The starting design is a 71-residue minibinder that lays its N-terminal loop and part of its sheet against a DUF2262 domain-containing protein from Flavobacterium.

Target: MQKTAYLNPEEIQLVKLFNSKNKIVSIFYYYWINISNPDEHYSFIDVIEFVFDDNKSLFFKLNEDDSGIGITTEFEFEKYKKSLQTEFLQQIRLQKVEATTLEIWESALITAFQQITFIEEKGNYLNVMFCIEFKNQKIELHFHPVEGLVVSEYDEISE

Starting design: MRKMKTRAIVIDSDGNESDAVVYDINEETGTAWAIFENEDGDFVHMEVDIDFVDGTYTIDADDLRDYRDVR

This is the structural model for those sequences.
Amino acid sequence: MQKTAYLNPEEIQLVKLFNSKNKIVSIFYYYWINISNPDEHYSFIDVIEFVFDDNKSLFFKLNEDDSGIGITTEFEFEKYKKSLQTEFLQQIRLQKVEATTLEIWESALITAFQQITFIEEKGNYLNVMFCIEFKNQKIELHFHPVEGLVVSEYDEISE
Amino acid sequence: MRKMKTRAIVIDSDGNESDAVVYDINEETGTAWAIFENEDGDFVHMEVDIDFVDGTYTIDADDLRDYRDVR
Repeated sequence: MQKTAYLNPEEIQLVKLFNSKNKIVSIFYYYWINISNPDEHYSFIDVIEFVFDDNKSLFFKLNEDDSGIGITTEFEFEKYKKSLQTEFLQQIRLQKVEATTLEIWESALITAFQQITFIEEKGNYLNVMFCIEFKNQKIELHFHPVEGLVVSEYDEISE
Repeated sequence: MRKMKTRAIVIDSDGNESDAVVYDINEETGTAWAIFENEDGDFVHMEVDIDFVDGTYTIDADDLRDYRDVR
């Protein structure tokens, strides 16, 4: 299996454009849910949406080939939800959940958004981990092949 | 195209469990492709034997190349 480990130029440019914005006002999680086993559903965050105060959204979406996280402004929830239902005989659900008031985000969102930063490797930017920086707090997004998109507080010691 | 993934557990000889994901389950052969973390910290895809025990797909850790035992 060949995978791309780096952001493409369009993704980098989108982040740079959005880094000029001042405030994130809403956050949505989109859960990918396998209900085929009635005894044990398997779910993970497939997409995170950041809504800025100009009503523009930036989406972080798991790449379908498990290569990491992609970045886009072109995400169509109902179309994607329908495609999953069709492809997987109704066994995969996509559920949009507002995450704005979750503890990890609520304290960060009361301050100004500053920037999204990447890990640089030999002139390229990795697509597996991102830092979302607010005036008072940093939040880490990272890719995990079992857990999907994982959100945690940034740990300065592991920097 | 994302595969239809489902949860599995890896069980070592001491009975310790760790999380994995399986896809492309073949019930006729009792096999699937598993995603797991190897001893170097890399995520590996490989075809393994699986069993369905008490509502969960189960993989023997001895079937995984350089599997990392996380306790």

The binder's first five residues run past the target's aromatic W32, Y42, F44 and F88 and acidic D46, E64 and D66. From the sheet, binder V21, I35 and F43 meet the target's H144 to V146 stretch. All structures here are generated by a model, and every effect on binding is computed from them rather than measured.

Each design mutates the incumbent, the best binder so far, and is compared with it. Mutated residues are always the binder's, and their contact partners the target's.

## Positions 20, 21 and 43

How would you characterise the impact of A20V+V21I+F43K on the bound state? It is predicted to be greatly destabilised. In the incumbent, strand residue A20 grazes target V146, V21 rests on Y42 and V146, and F43 lies against H144 and P145. The variant cannot be placed reliably. Swapping a ring for a charge beside proline may be costly, but any of these mutations could be responsible.

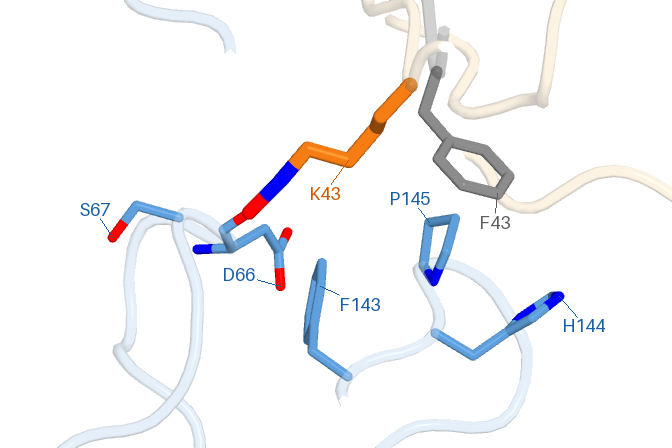
F43K near target F143, H144 and P145, with the old side chain gray, the new one orange and target residues blue. Here and below, any dashes link polar atoms that lie close in one sampled model; the description keeps to bonds found in a majority of the models.

## Positions 3 and 20

Does binding get worse or better with K3L+A20M? Worse, the model predicts. The binder's loop residue K3 only brushes target W32 and F88, and A20 hardly reaches V146. Larger hydrophobic side chains might seem a way to build on those contacts, yet no dependable pose emerges, and the cause stays open.

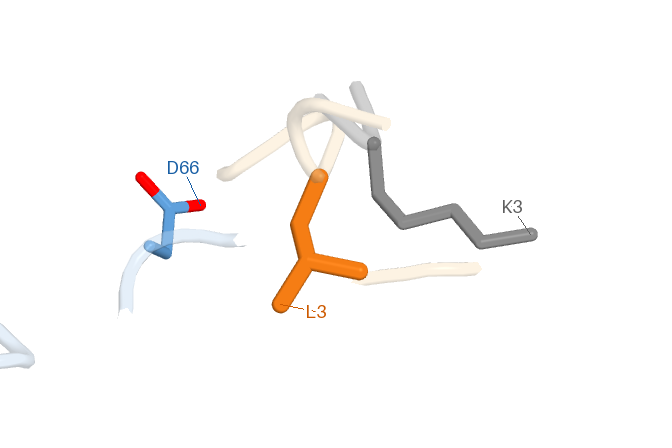
K3L beside target D66.

## Positions 4 and 43

Suppose we can only afford variants that improve binding: does M4F+F43L qualify? It doesn't; predicted binding is about flat. In the loop, F4 keeps methionine's contacts with target F88, Q91 and I92 and adds N34 and S36. L43 holds P145 but trades H144 for F143, while binder R7 loses its salt bridge to E40. Gains and losses may cancel, and we keep the starting design.

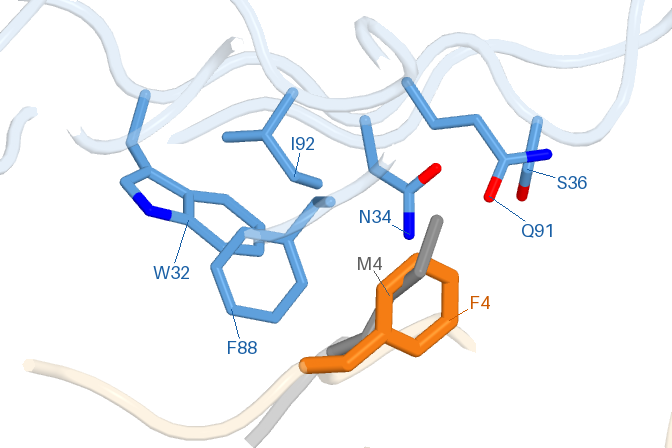
M4F among target N34, S36, F88, Q91 and I92.

## Positions 4 and 43 again

Where does M4K+F43W belong: stronger binder, weaker binder or no change? It is a stronger binder by prediction, and becomes the incumbent. K4 gives up target I92 but stays against F88 and hydrogen bonds to Q91, as suits a long hydrocarbon stem with a polar tip. W43's broader ring covers V146 as well as H144 and P145. Binder R2 also gains a salt bridge to D66. Both mutations look helpful, though we cannot divide the credit.

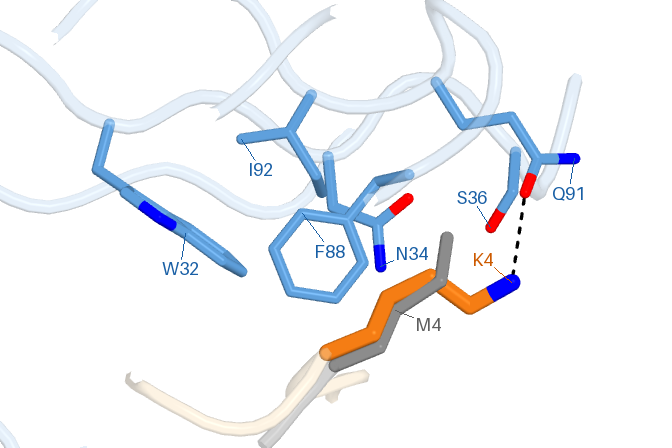
M4K near target F88, Q91 and I92.

## Position 3

What does K3R do to the bound state? The model finds it stabilised, so we carry R3 forward. Where lysine made only glancing contacts, arginine lies along target D65, hydrogen bonds to its backbone and forms a salt bridge with D66. The charge is unchanged, so the benefit probably comes from the reach and hydrogen bonding of the guanidinium group. Binder M1 also shifts from E87 and F88 to W32 and F44.

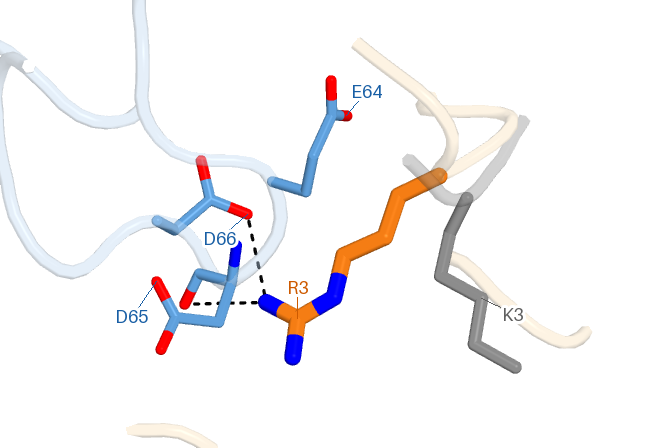
K3R beside target E64, D65 and D66.

## Positions 2, 20 and 45

Is binding better or worse with R2S+A20Y+H45K? Much worse, by prediction, with no trustworthy pose. In the incumbent, binder R2 rests on target E64, hydrogen bonds to S83 and pairs with E87, a span serine is too short to cover. A20 and the strand residue H45 have only marginal contacts. Losing the arginine is a plausible cause, though it is not tested alone.

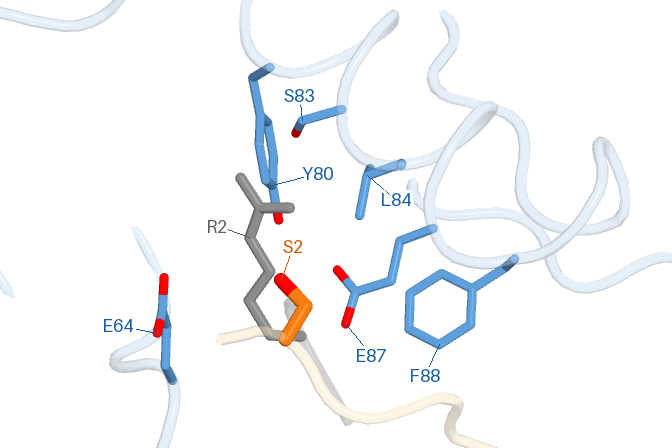
R2S near target E64, S83 and E87.

## Position 7

If only improvements earn a place, does R7Y get one? It doesn't; computed binding falls sharply. R7, on the binder's first strand, leans on target Y42 and forms a salt bridge with E147. Tyrosine cannot supply that charge, but without a reliable pose we cannot tell whether this is what matters.

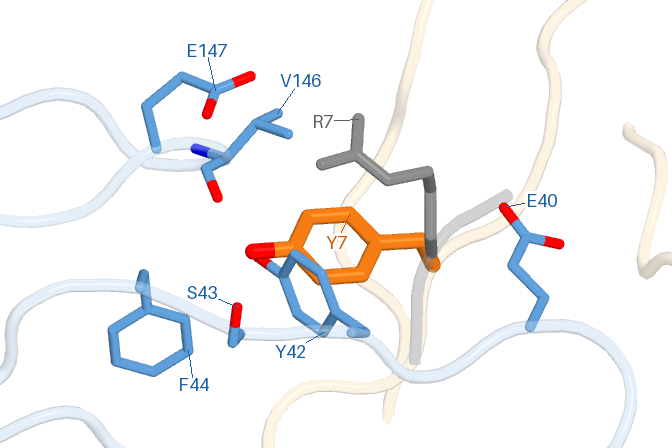
R7Y laid onto the earlier design's pose, near target E40, Y42, V146 and E147.

## Positions 1, 2 and 21

Which bin takes M1W+R2Y+V21T: stronger, weaker or unchanged? Weaker, and by a wide predicted margin. Binder M1 nestles against target W32, F44 and E64, its backbone hydrogen bonded to W32, D46 and Y80. Bulky rings may crowd this end of the loop, R2Y removes the charge facing E87, and V21T puts a hydroxyl by Y42 and V146. The model finds no convincing placement to help us choose among these explanations.

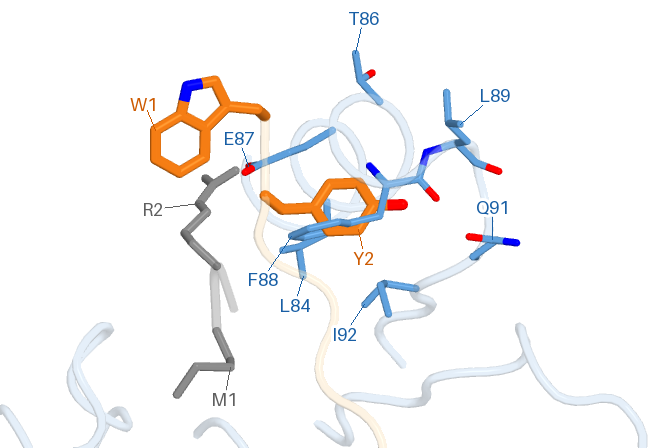
M1W+R2Y laid onto the earlier design's pose, near target L84, E87 and F88.

## Positions 4, 5 and 61

How does the bound state respond to K4L+K5R+A61V? It is strongly destabilised in the model. L4 touches target F88 and I92 but loses the hydrogen bond to Q91. R5 keeps lysine's salt bridge to D66 while losing Y42, and binder M1 leaves W32 and F44. Helix position 61 makes no lasting target contact either way. The loop changes are the likelier cause, though an effect on the binder's fold is possible.

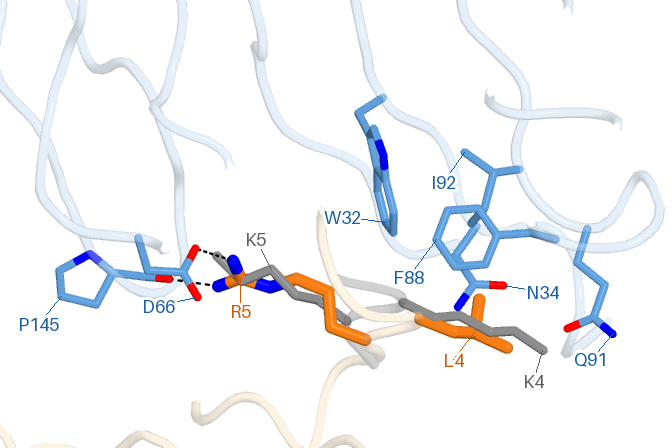
K4L+K5R among target W32, D66, F88, Q91 and I92.

## Position 5

Would you expect better or worse binding from K5G? The prediction is far worse, and the complex has no dependable arrangement. Binder K5 lays its stem against target W32, Y42 and F44, while its charged tip pairs with D66. Glycine removes both features and loosens the backbone, which hydrogen bonds to N34. As a lone mutation, it points directly to the importance of this lysine.

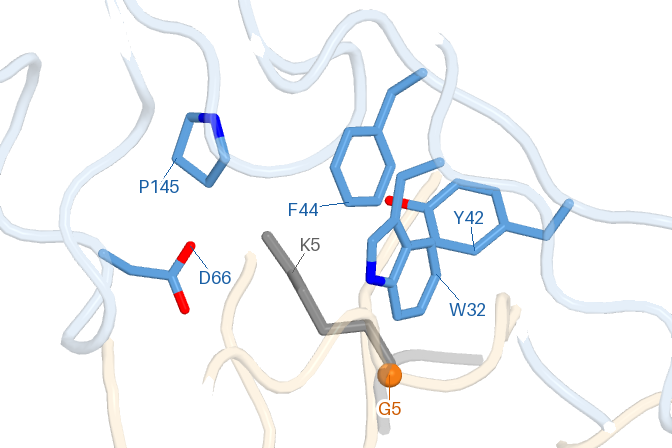
K5G laid onto the earlier design's pose, near target W32, Y42, F44 and D66.

## Positions 1 and 5

Is M1Q+K5R worth a budget reserved for better binders? No; modelled binding drops steeply, leaving no credible pose. Glutamine puts a polar amide where methionine meets target W32 and F44. Arginine preserves the charge at position 5, but its broad tip may fit the aromatic cluster less well. Either could account for the drop.

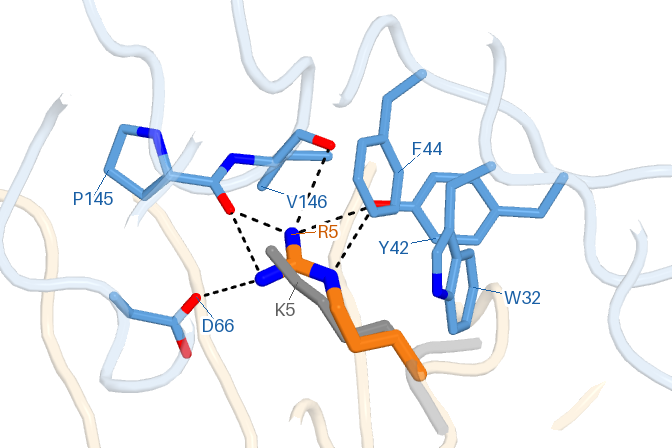
K5R near target W32, Y42, F44 and D66.

## Positions 6, 7 and 45

Is T6S+R7Y+H45E a stronger binder, a weaker one or neither? It is predicted to be stronger, and takes over as incumbent. S6 keeps threonine's hydrogen bond to target N34. Y7 gives up the E147 salt bridge and spreads over E40, Y42 and V146. E45 forms a salt bridge with the target's K3, where histidine merely skirted D65 and D66.

Recall that R7Y alone fared far worse. Its companions evidently change the picture, perhaps through the new charge pair, although neither is tested separately.

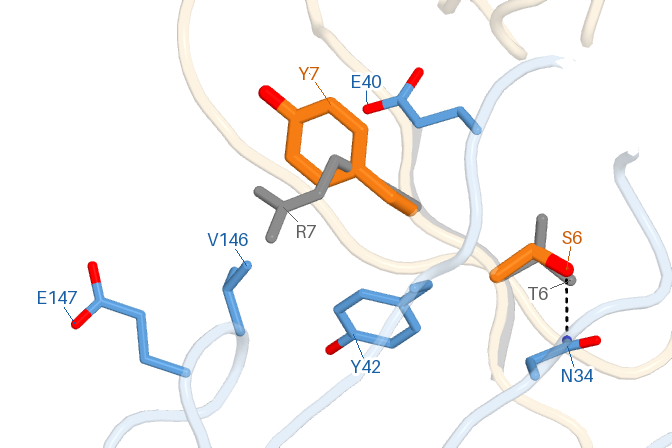
T6S+R7Y near target N34, E40, Y42 and V146.

## Position 5 again

What is the effect of K5F on the bound state? A large predicted destabilisation, with no reliable pose. A ring might seem at home among target W32, Y42 and F44, but it cannot pair with D66. Taken with glycine, this suggests that the site needs a slender, flexible, charged side chain.

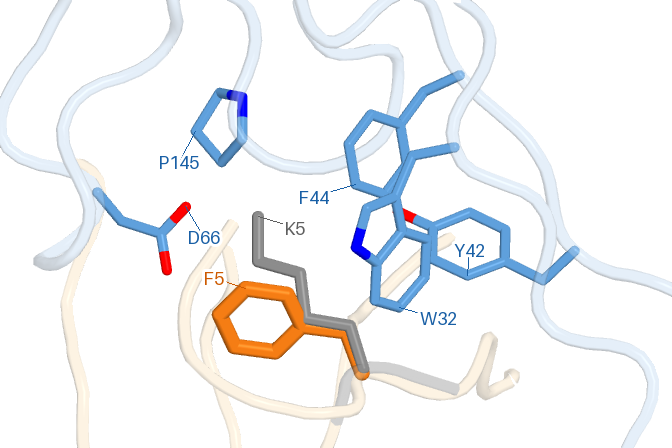
K5F laid onto the earlier design's pose, near target W32, Y42, F44 and D66.

## Positions 5, 45 and 52

Does K5V+E45P+F52L bind better or worse? Far worse, according to the model, which cannot settle on a pose. Valine and proline remove the salt bridges to target D66 and target K3, respectively, and proline may also disrupt its strand. F52L replaces a ring that rests on N37. Losing the lysine could be enough, given the earlier single mutations.

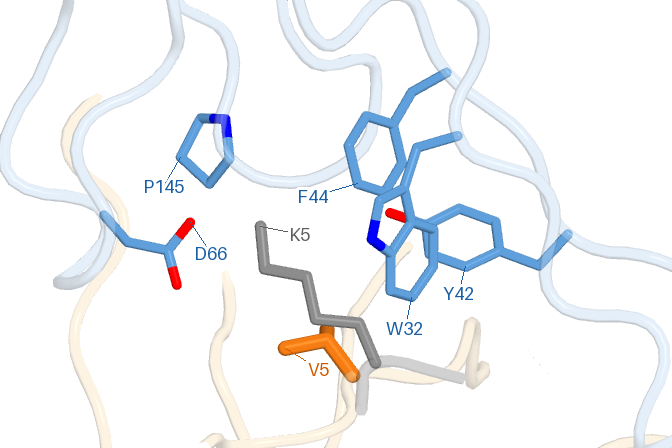
K5V laid onto the earlier design's pose, near target W32, Y42, F44 and D66.

## Position 35

If we pay only for gains in binding, does I35R qualify? It doesn't; computed binding is roughly level, and I35 stays. This strand isoleucine touches target D66. Arginine hydrogen bonds to that residue's backbone and reaches P145, but also approaches the target's positive K3, which may offset the gain. Binder M1 moves from W32 and F44 toward S83 and L84, so that shift need not be costly.

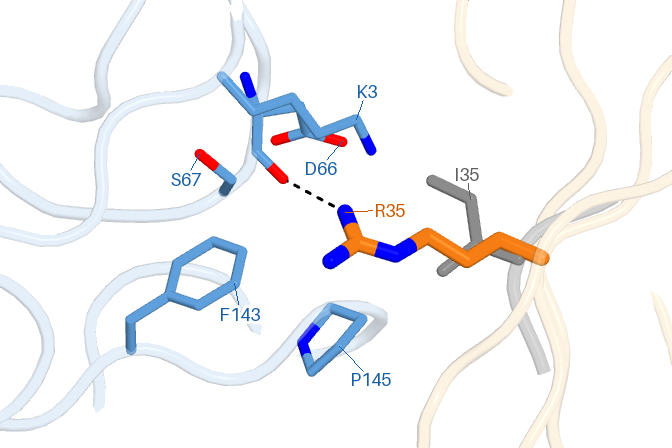
I35R near target K3, D66 and P145.

## Positions 4 and 7

How would you sort K4Y+Y7I: stronger, weaker or the same? Much weaker, as modelled. Y4 loses target Q91, yet keeps F88, reaches I92 and hydrogen bonds to N34 and S36. I7 retains only Y42, giving up E40 and V146. Phenylalanine at position 4 appeared in an earlier neutral design, so the smaller footprint at position 7 is a reasonable but unproven suspect.

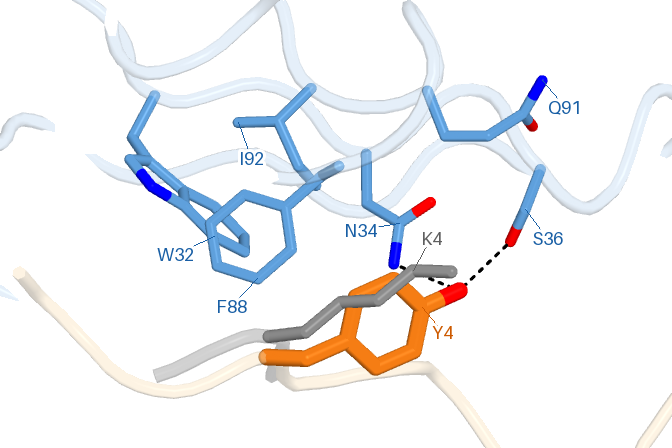
K4Y among target N34, S36, F88, Q91 and I92.

## Positions 1, 5 and 19

What happens to the bound state with M1H+K5R+D19S? It is heavily destabilised in the prediction, and its geometry is uncertain. The mutations disturb both M1 and K5 at target W32 and F44, and shorten D19, a strand residue touching V146. Every design with K5R has fared far worse, though always with other mutations present.

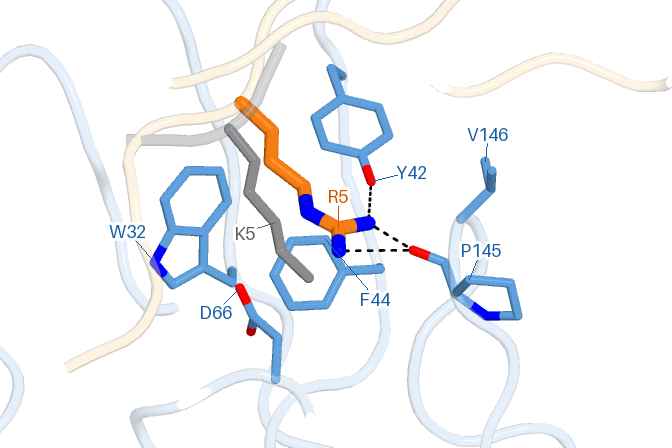
K5R beside target W32, Y42, F44, D66 and P145.

## Positions 1 and 2

Can you tell me whether the hold on the target weakens or strengthens with M1H+R2Q? It weakens, the computation suggests. H1 loses methionine's contacts with target W32 and F44, holding on through a backbone hydrogen bond to E64. Q2 lies against L84 and F88, without arginine's bonds to S83 and E87. Binder R3 also slips off D65, and K5 off Y42, which suggests that the loop's residues help position one another.

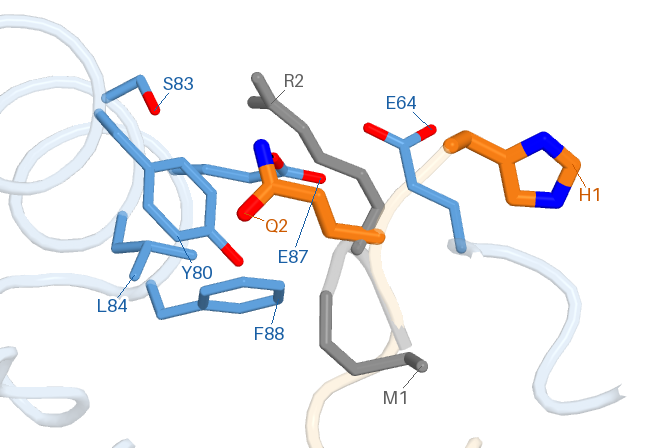
M1H+R2Q, with the old binder laid onto the new pose, near target E64, S83, L84, E87 and F88.

## Positions 43 and 55

Does W43H+G55D deserve funding as an improved binder? It doesn't; predicted binding goes down a long way. The smaller H43 keeps target P145 and gains F143, but loses H144 and V146. In its loop, D55 preserves glycine's backbone hydrogen bond to N37 while bringing a negative charge near D39. Reduced coverage and repulsion may both contribute.

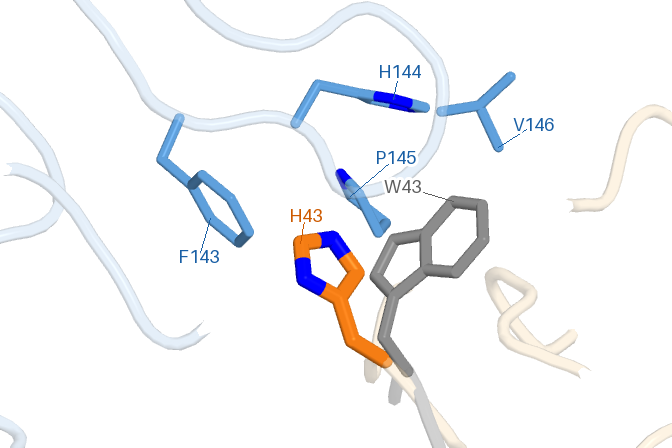
W43H near target F143, H144, P145 and V146.

## What the target asks of a binder

The best design overall carries K3R+M4K+T6S+R7Y+F43W+H45E and is predicted to bind far better than the start, with a confidently modelled interface.

Final design: MRRKKSYAIVIDSDGNESDAVVYDINEETGTAWAIFENEDGDWVEMEVDIDFVDGTYTIDADDLRDYRDVR

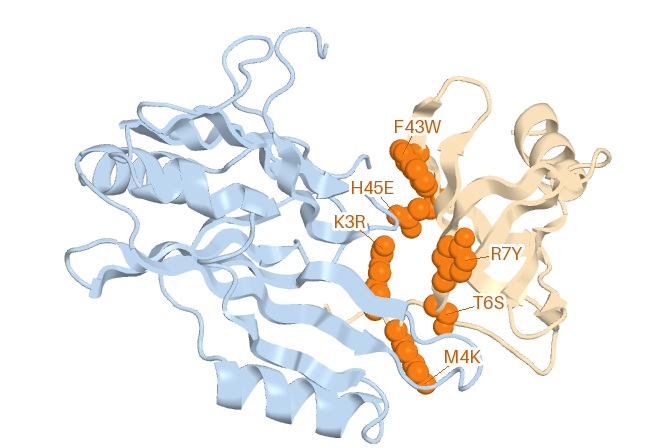
The whole final complex, with the target pale blue, the binder pale orange and side chains that differ from the start as orange spheres.

The predictions favor an N-terminal loop of long, flexible, mostly positive side chains that can lie across aromatic rings and reach polar partners. The clearest cases are binder K5, between the target's aromatic cluster and D66, and R3, at D65 and D66. Evidence from combined mutations also supports methionine at 1 against W32 and F44, arginine at 2 facing E87, and lysine at 4 for F88 and Q91.

On the sheet, they favor a broad ring at 43 over target H144 to V146, and an acid at 45 facing the target's K3. Tyrosine at 7 is favored only in the company of S6 and E45.

They argue against replacing K5 or introducing R7Y alone and, less firmly, against changing the first two residues, enlarging A20 or placing an acid near target D39. Extra contacts, as R35 shows, do not guarantee a predicted gain.